Reading a helical interface through substitutions in a minibinder

A lone tyrosine, the only one in the target chain, sits in a binding site made of helices that mix hydrophobic and charged side chains. The target is the small subunit of exodeoxyribonuclease 7 from Cytophagales, and the binder is a 74-residue minibinder that meets it with two helices. Every structure and outcome here is a computed prediction, and none comes from an experiment.

Target sequence: MSPQNLTYRQAIEELETILRALETDAVDVDDLTARVQRSAELIRLCKQKLRSAETAIDQVFENLEEEDPEDA

Starting binder: SPYERLIGERRTAIAGTKRLIKIAADYLVRAGTDTSPSTRKLRELLPEAQRLLSELEEEMRRVERKLAAVEAAS

This is the structural model for those sequences.
């Protein structure tokens, strides 16, 4: 399963599943390390998606200003 | 609203990252000076997860400020 094909929602859901498993299985270092690595990958993906969403929110704000007759 | 959903998703990611860091940090305290390759790898990954968390929190603050400005202008 390729991380570059995940949507933001899918990445969040997988992260939540991993974290729930870690809360019950946190005694095994090898399994914990693998889950930390996967979680870091998912966090980086979420960060990339958040930057794109921030741009979209900026455009919403700009659109509201454009609806005013004033050219401020 | 679509921007509220995106903010909720960011909050979920931040909360999950905090929990992961706490679980990993608690384990490393119990592991003490263990030098196994997996423990060493976990020690290296923890600061990276902390840095990513800090970046997520900063971005969340920026997004929340923009949303508040939009709501104040409406």
């Amino acid at each position: 399963m390729s991380p570059q094909n995940l949507t933001y929602r899918q990445a969040i859901e997988e992260l939540e599943t991993i974290l729930r498993a870690l809360e019950t299985d946190a005694v095994d270092v090898d399994d914990l390390t693998a889950r930390v690595q996967r979680s870091a990958e998912l966090i980086r993906l979420c960060k990339q998606k958040l930057r794109s969403a921030e741009t979209a929110i900026d455009q919403v704000f700009e659109n509201l200003e454009e609806e005013d007759p004033e050219d401020a | 609203s679509p921007y509220e959903r995106l903010i909720g998703e960011r909050r979920t990611a931040i909360a999950g990252t905090k929990r992961l860091i706490k679980i990993a940090a608690d384990y490393l305290v119990r592991a003490g000076t263990d030098t196994s390759p997996s423990t060493r790898k976990l020690r290296e990954l923890l600061p990276e997860a902390q840095r990513l968390l800090s970046e997520l929190e900063e971005e969340m603050r920026r997004v929340e400020r923009k949303l508040a400005a939009v709501e104040a202008a409406s």

Each mutant carries substitutions in the binder and is compared with the working design, the best one so far.

1. What happens with R19Y and L42R together? In helix 1, binder Arg19 forms a salt bridge with target Glu23, and in helix 2, Leu42 rests against target Leu32 and Val36. Result: The mutant scores below the starting design and is dropped. It has no reliable modelled placement, but losing a salt bridge and pushing a charge into a hydrophobic patch are both plausible costs.

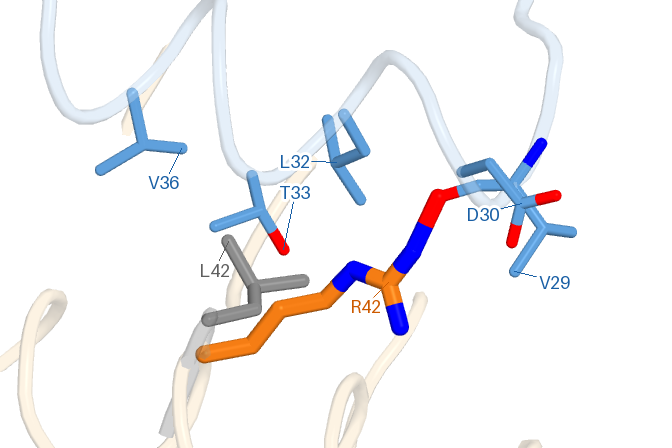
L42R beside target Leu32, Thr33 and Val36, with the old side chain gray, the new one orange and target residues blue. Throughout, dashed lines are the polar contacts of just the one model drawn; only those that persist from model to model count as bonds in the text.

2. How do L6R and L56K fare? Binder Leu6, in helix 1, touches target Ala53, while Leu56, in helix 2, lies against target Lys47 and Leu50. Result: The pair is predicted to impair binding and is set aside. The mutant's position on the target is uncertain. Both new charges probably suit these nonpolar contacts poorly, and target Lys47 may repel the added lysine.

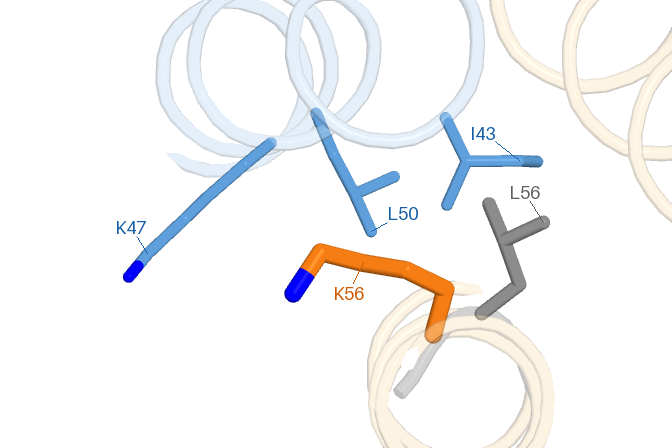
L56K with target Ile43, Lys47 and Leu50.

3. What does R11E do? Binder Arg11, in helix 1, has no lasting contact with the target. Result: The substitution is computed to be favorable and enters the working design. Glu11 makes no steady contact either. Elsewhere, binder Glu9 gains a salt bridge to target Arg9, Lys41 a hydrogen bond to target Gln37, and Leu42 a contact with target Thr33, while Leu56 leaves target Leu50. The benefit seems indirect, perhaps arising from the change in charge.

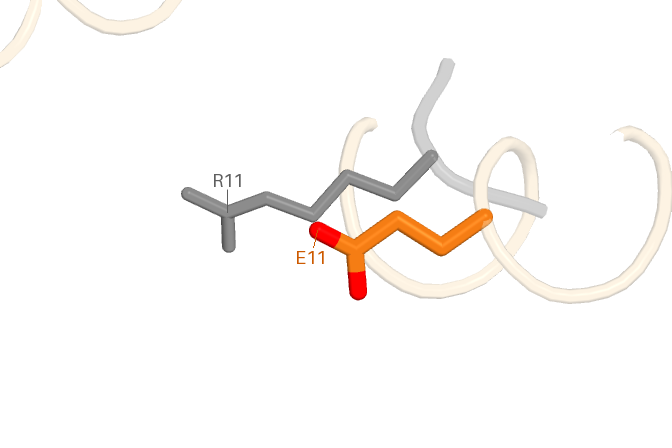
R11E, with no target residue near enough to be drawn.

4. What follows from Y3I? Binder Tyr3, at the start of helix 1, lies against target Ala53 and Ile57. Result: The mutant scores about level with the working design, so Tyr3 stays. Isoleucine still reaches target Ile57, which suggests that this contact does not need a ring.

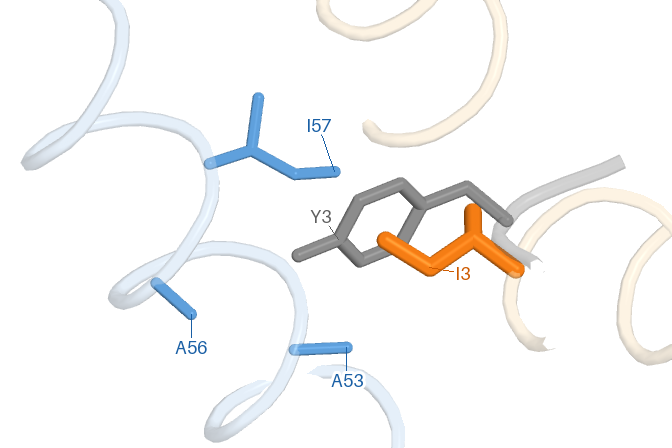
Y3I with target Ala53, Ala56 and Ile57.

5. What about L6Y with E9A, both in helix 1? Binder Leu6 now touches target Tyr8 and shares a backbone hydrogen bond with it, while Glu9 pairs with target Arg9 and touches target Ile12. Result: The mutant comes out far ahead in the prediction and becomes the working design. The binder shifts, and Ala9 takes over both interactions with target Tyr8. Tyr6 settles among target Leu50, Ala53, Glu54 and Ile57, hydrogen bonding to the Leu50 backbone, and binder Tyr3 reaches target Phe61. The small alanine may let the helix seat against the target's tyrosine, although neither substitution is tested alone.

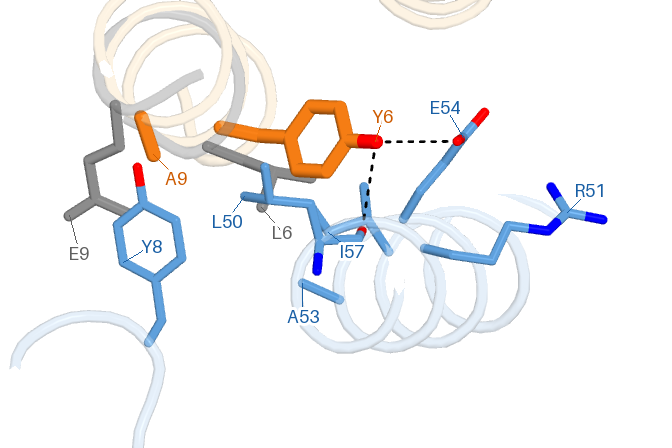
L6Y and E9A with target Tyr8, Leu50, Ala53, Glu54 and Ile57, the old binder laid onto the new pose.

6. Where do Y27I and E59F lead? Binder Tyr27, in helix 1, covers target Val29 and Leu32, and Glu59, in helix 2, forms a salt bridge with target Lys47. Result: The mutant scores far below the working design and is discarded. No dependable complex emerges. A large ring in place of an acid may sit badly among the target's charged residues, but the blame cannot be assigned.

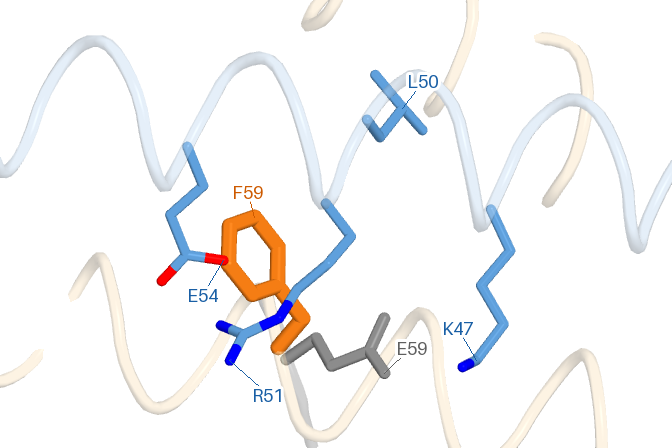
E59F with target Lys47, Leu50, Arg51 and Glu54, the mutant laid onto the earlier design's pose.

7. How does helix 2 respond to L42F, E59K and A73R? Binder Leu42 touches target Val36, Glu59 pairs with target Lys47, and Ala73 has no regular partner. Result: The combination is computed to be strongly unfavorable and is not kept. The model is too uncertain to supply contacts. One possibility is that phenylalanine crowds the space that leucine fills.

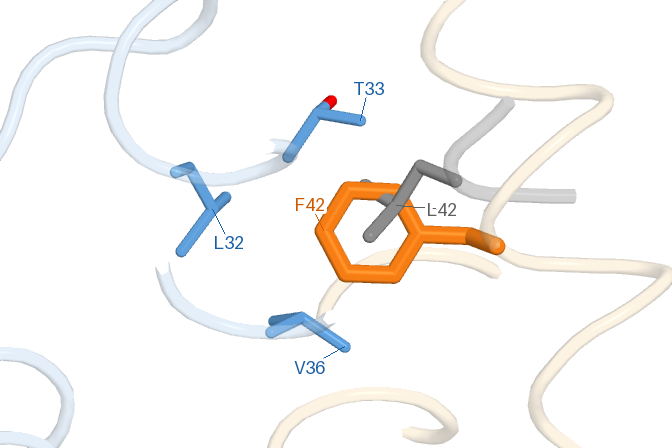
L42F with target Leu32, Thr33 and Val36.

8. What comes of R10F, L42Y and A73K? Binder Arg10, in helix 1, leans on target Leu50, Leu42 meets target Val36, and Ala73 makes no steady contact. Result: This mutant comes out far behind in the prediction and is dropped. Both rings keep the old partners, and Lys73 gains a salt bridge to target Glu65. However, binder Ser38 loses its hold on target Val29, Asp30 and Thr33. The bulky Tyr42, a turn away, may lever that end of helix 2 off the target.

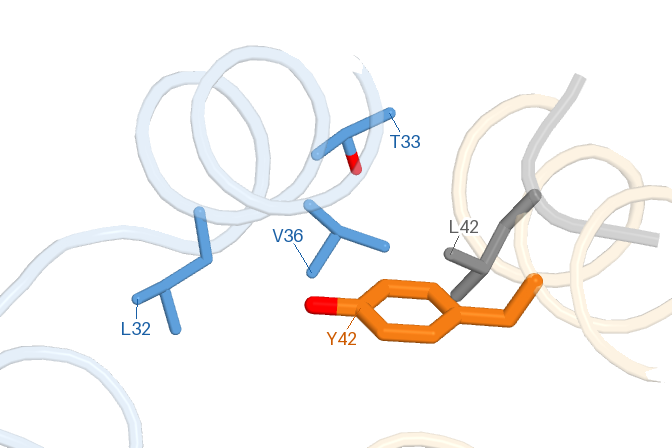
L42Y with target Leu32, Thr33 and Val36.

9. What is the effect of Y3W, S38L and K41L? Binder Tyr3 touches target Ile57 and Phe61 and hydrogen bonds to target Asp58. Early in helix 2, Ser38 touches target Val29 and hydrogen bonds to target Asp30 and Thr33, while Lys41 rests on that same threonine. Result: The set is predicted to impair binding greatly and is rejected. Trp3 keeps the packing but loses the hydrogen bond, Leu38 touches only target Leu32, and Leu41 spreads over target Thr33, Val36 and Gln37. Binder Tyr27 loses both its partners, so extra bulk at position 38 may be disturbing this end of the interface.

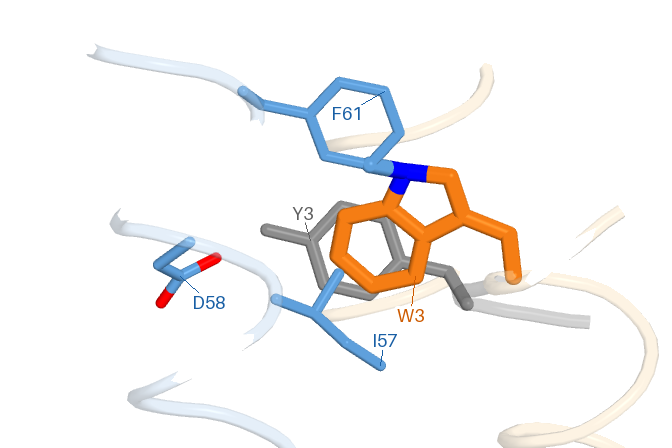
Y3W with target Ile57, Asp58 and Phe61.

10. How do Y6L, R10Y and A24V, all in helix 1, compare? Binder Tyr6 contacts target Leu50, Ala53, Glu54 and Ile57, Arg10 touches target Leu50, and Ala24 has no steady partner. Result: The mutant scores above the working design and replaces it. Leu6 retains the tyrosine's packing without its hydrogen bond, so that bond appears dispensable. Tyr10 lies on target Leu50, Val24 reaches target Val36, and binder Leu42 regains target Leu32. Fuller hydrophobic packing is a likely reason, though no single substitution can be credited.

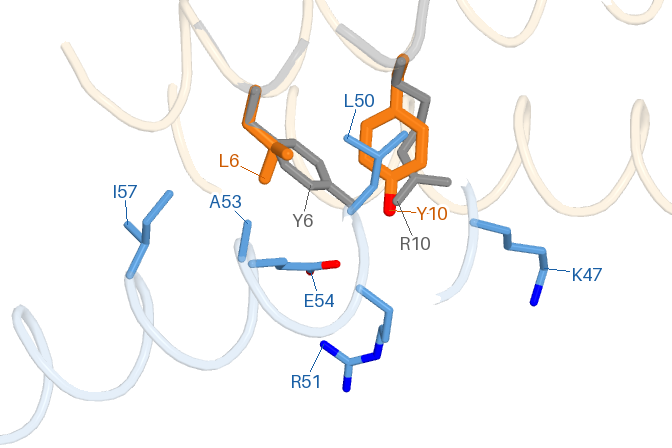
Y6L and R10Y with target Leu50, Ala53, Glu54 and Ile57.

11. What do Y3R, E59M and K66E bring? Binder Tyr3 contacts target Ile57, Asp58 and Phe61, and Glu59 pairs with target Lys47. Late in helix 2, Lys66 bridges target Glu54 and Asp58 but sits near the positive target Arg51. Result: Predicted binding is about unchanged, and the working design stands. Arg3 keeps target Ile57 and forms a salt bridge with target Asp58, Met59 lies along target Lys47 and Arg51, and Glu66 faces the two acids. Gains and losses may cancel, or these charge pairs may count for little.

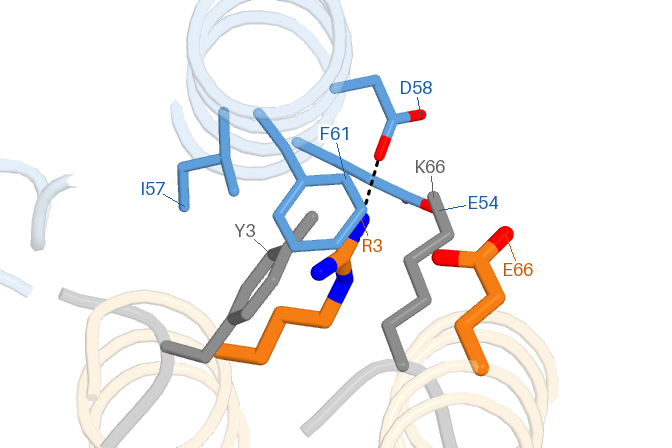
Y3R and K66E with target Glu54, Ile57, Asp58 and Phe61.

12. What about E48N and L52M, midway along helix 2? Binder Glu48 forms a salt bridge with target Arg44, and Leu52 lies against target Ile43 and Arg44. Result: The mutant comes out roughly even in the prediction and is not adopted. Asn48 has no lasting contact, while Met52 keeps the leucine's partners and adds target Ala40. The bridge is perhaps minor, or offset by the added packing.

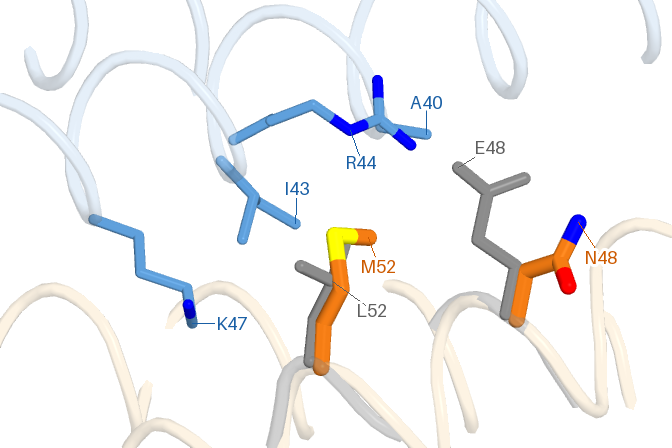
L52M and E48N with target Ala40, Ile43, Arg44 and Lys47.

13. How does R62L fare alone? Binder Arg62, in helix 2, pairs with target Glu54 but lies close to target Arg51. Result: The substitution is computed to be about neutral, so Arg62 remains. Leu62 makes no steady contact, and binder Glu59 now touches target Arg51. Removing an attraction and a repulsion together may leave the balance as it was.

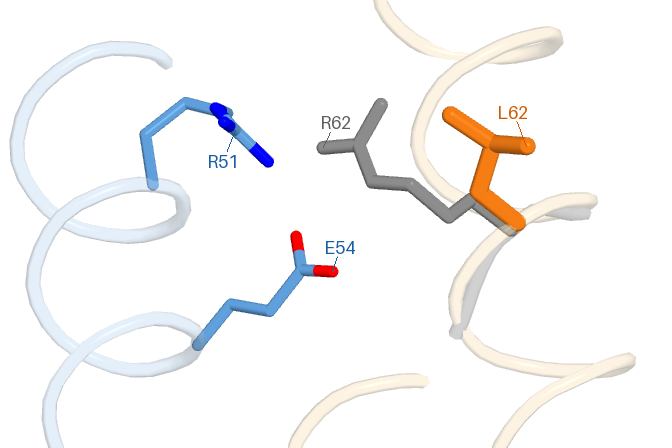
R62L with target Arg51 and Glu54.

14. What if R62G comes with K66R? Binder Arg62 and Lys66 both pair with target Glu54 near target Arg51, and Lys66 also bridges target Asp58. Result: The mutant scores about the same as the working design and is not kept. Gly62 has no stable partner, and Arg66 pairs only with target Asp58. Salt bridges to target Glu54 therefore seem to add little overall.

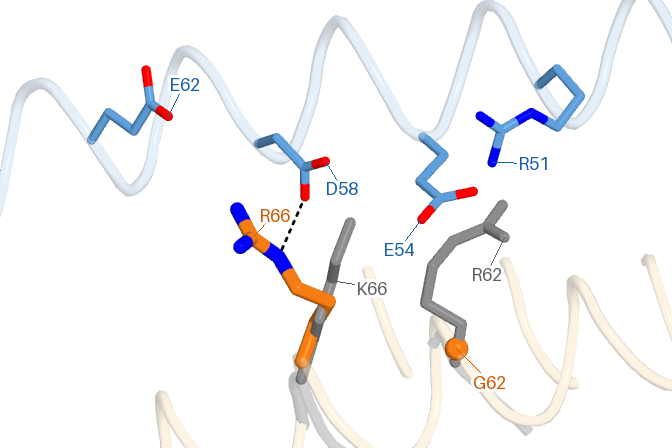
K66R and R62G with target Arg51, Glu54, Asp58 and Glu62.

15. Where do R19E, Y27H and L42Y leave the design? Binder Arg19 touches target Leu19 and pairs with target Glu23, Tyr27 covers target Val29 and Leu32, and Leu42 meets target Leu32, Thr33 and Val36. Result: The mutant comes out behind in the prediction and is dropped. Glu19 keeps the packing but puts a negative charge beside target Glu23, His27 holds only target Leu32, and Tyr42 keeps the leucine's partners. Charge repulsion and crowding at position 42 could both contribute.

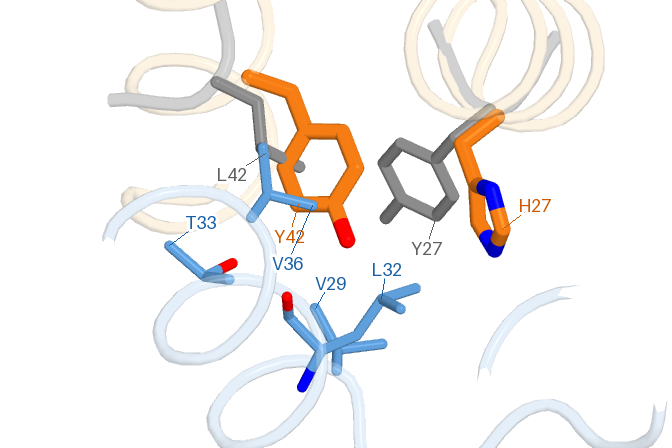
L42Y and Y27H with target Val29, Leu32, Thr33 and Val36.

16. What does Y27G do by itself? It removes the binder ring that lies over target Val29 and Leu32. Result: Predicted binding hardly moves, and Tyr27 is retained. Gly27 only grazes target Leu32, while binder Ile23 gains target Leu19 and binder Leu42 loses target Thr33. The ring seems optional, so its loss alone probably does not explain mutants 6 and 15.

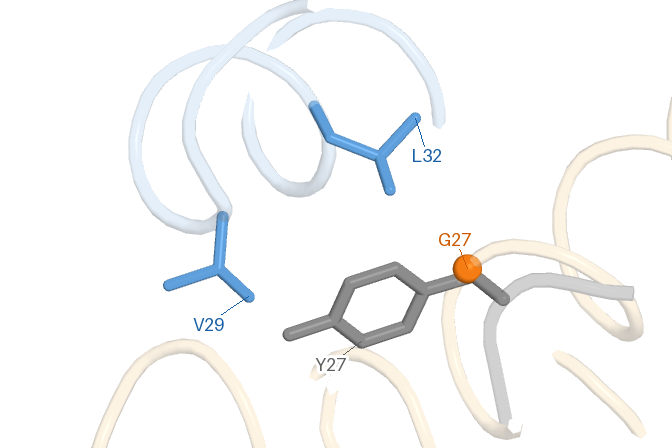
Y27G with target Val29 and Leu32.

17. How do P2K, S38G and E59K play out? Binder Pro2 touches target Ile57 and Phe61, Ser38 contacts target Val29, Asp30 and Thr33, and Glu59 pairs with target Lys47. Result: The mutant scores on a par with the working design, which stays. Lys2 keeps target Ile57, Gly38 keeps the backbone hydrogen bond to target Thr33, and Lys59 still lies along target Lys47. The serine side chain looks expendable, and the tolerance of E59K points toward L42F as the likelier problem in mutant 7.

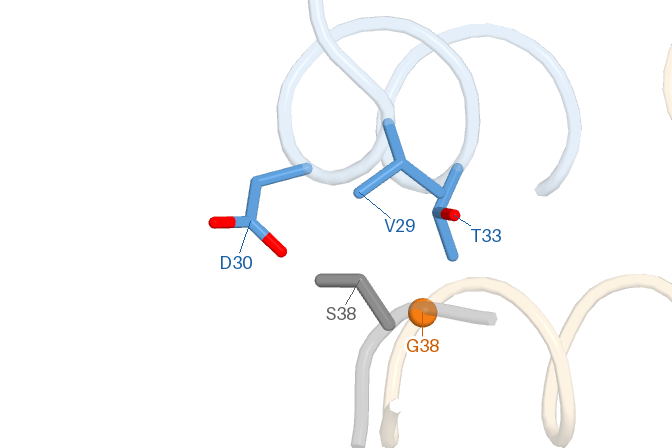
S38G with target Val29, Asp30 and Thr33.

18. What follows from Y10M? Binder Tyr10 rests on target Leu50. Result: The substitution is computed to make little difference and is not carried forward. Methionine covers the same leucine, which suggests that nonpolar contact here is sufficient without an aromatic ring.

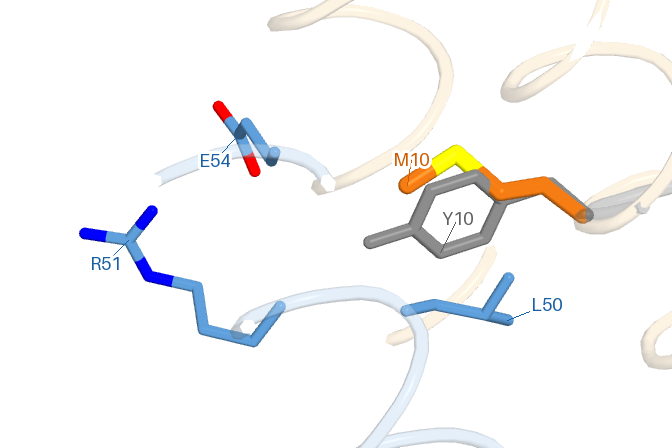
Y10M with target Leu50, Arg51 and Glu54.

19. What happens with L56A? Binder Leu56 lies against target Lys47. Result: The prediction is about even, and Leu56 stays. Ala56 still touches that lysine. Binder Glu55 and Glu59 stop packing against it, but Leu52 gains target Ala40 and Lys47, and Ala9 gains target Leu50. These adjustments may make up for the smaller side chain.

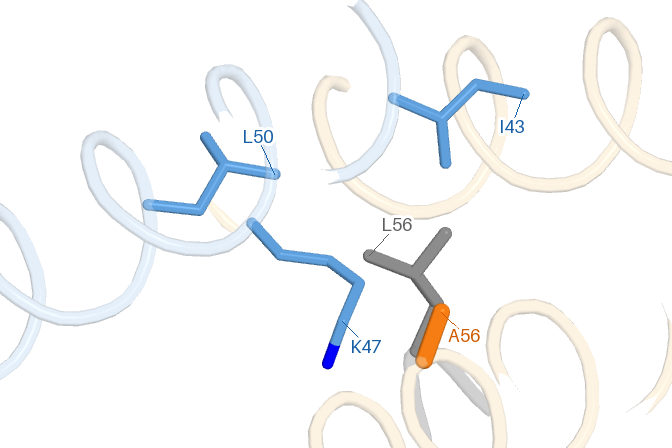
L56A with target Ile43, Lys47 and Leu50.

The best design overall is mutant 10, which scores far above the start and has a confidently predicted interface. It carries E9A, R10Y, R11E and A24V, with position 6 back at leucine.

Final binder: SPYERLIGAYETAIAGTKRLIKIVADYLVRAGTDTSPSTRKLRELLPEAQRLLSELEEEMRRVERKLAAVEAAS

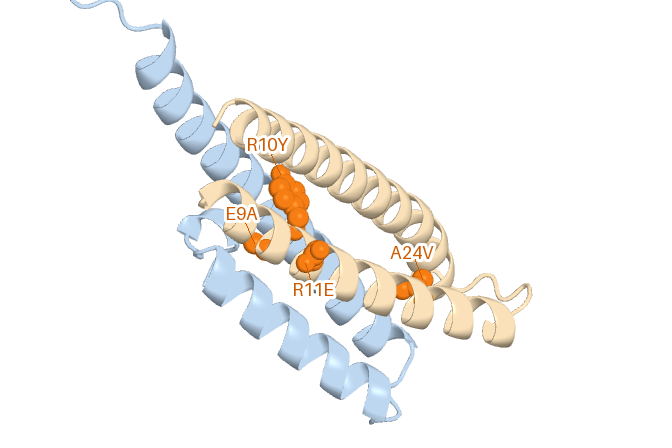
The whole final complex, with the target pale blue, the binder pale orange and side chains that differ from the start as orange spheres.

Along binder helix 1, the predictions favor a small Ala9 against target Tyr8, leucine or tyrosine at position 6 between target Leu50 and Ile57, and tyrosine or methionine at position 10 over target Leu50. The favored design also places Leu20 and Val24 on target Val36, Arg19 opposite target Glu23, and glutamate at position 11, away from direct contact. Of the retained substitutions, only R11E shows its benefit in isolation.

On helix 2, the predictions favor leucine at position 42 against target Leu32 and Val36, and a small residue at 38 that preserves the backbone hydrogen bond to target Thr33. Binder positions 48, 62 and 66 tolerate changes to their salt bridges. The substitutions to avoid, all inferred from combined mutants, are rings or arginine at binder position 42, bulk at 38, phenylalanine at 59, positive charges at 6 and 56, and loss of the arginine at 19.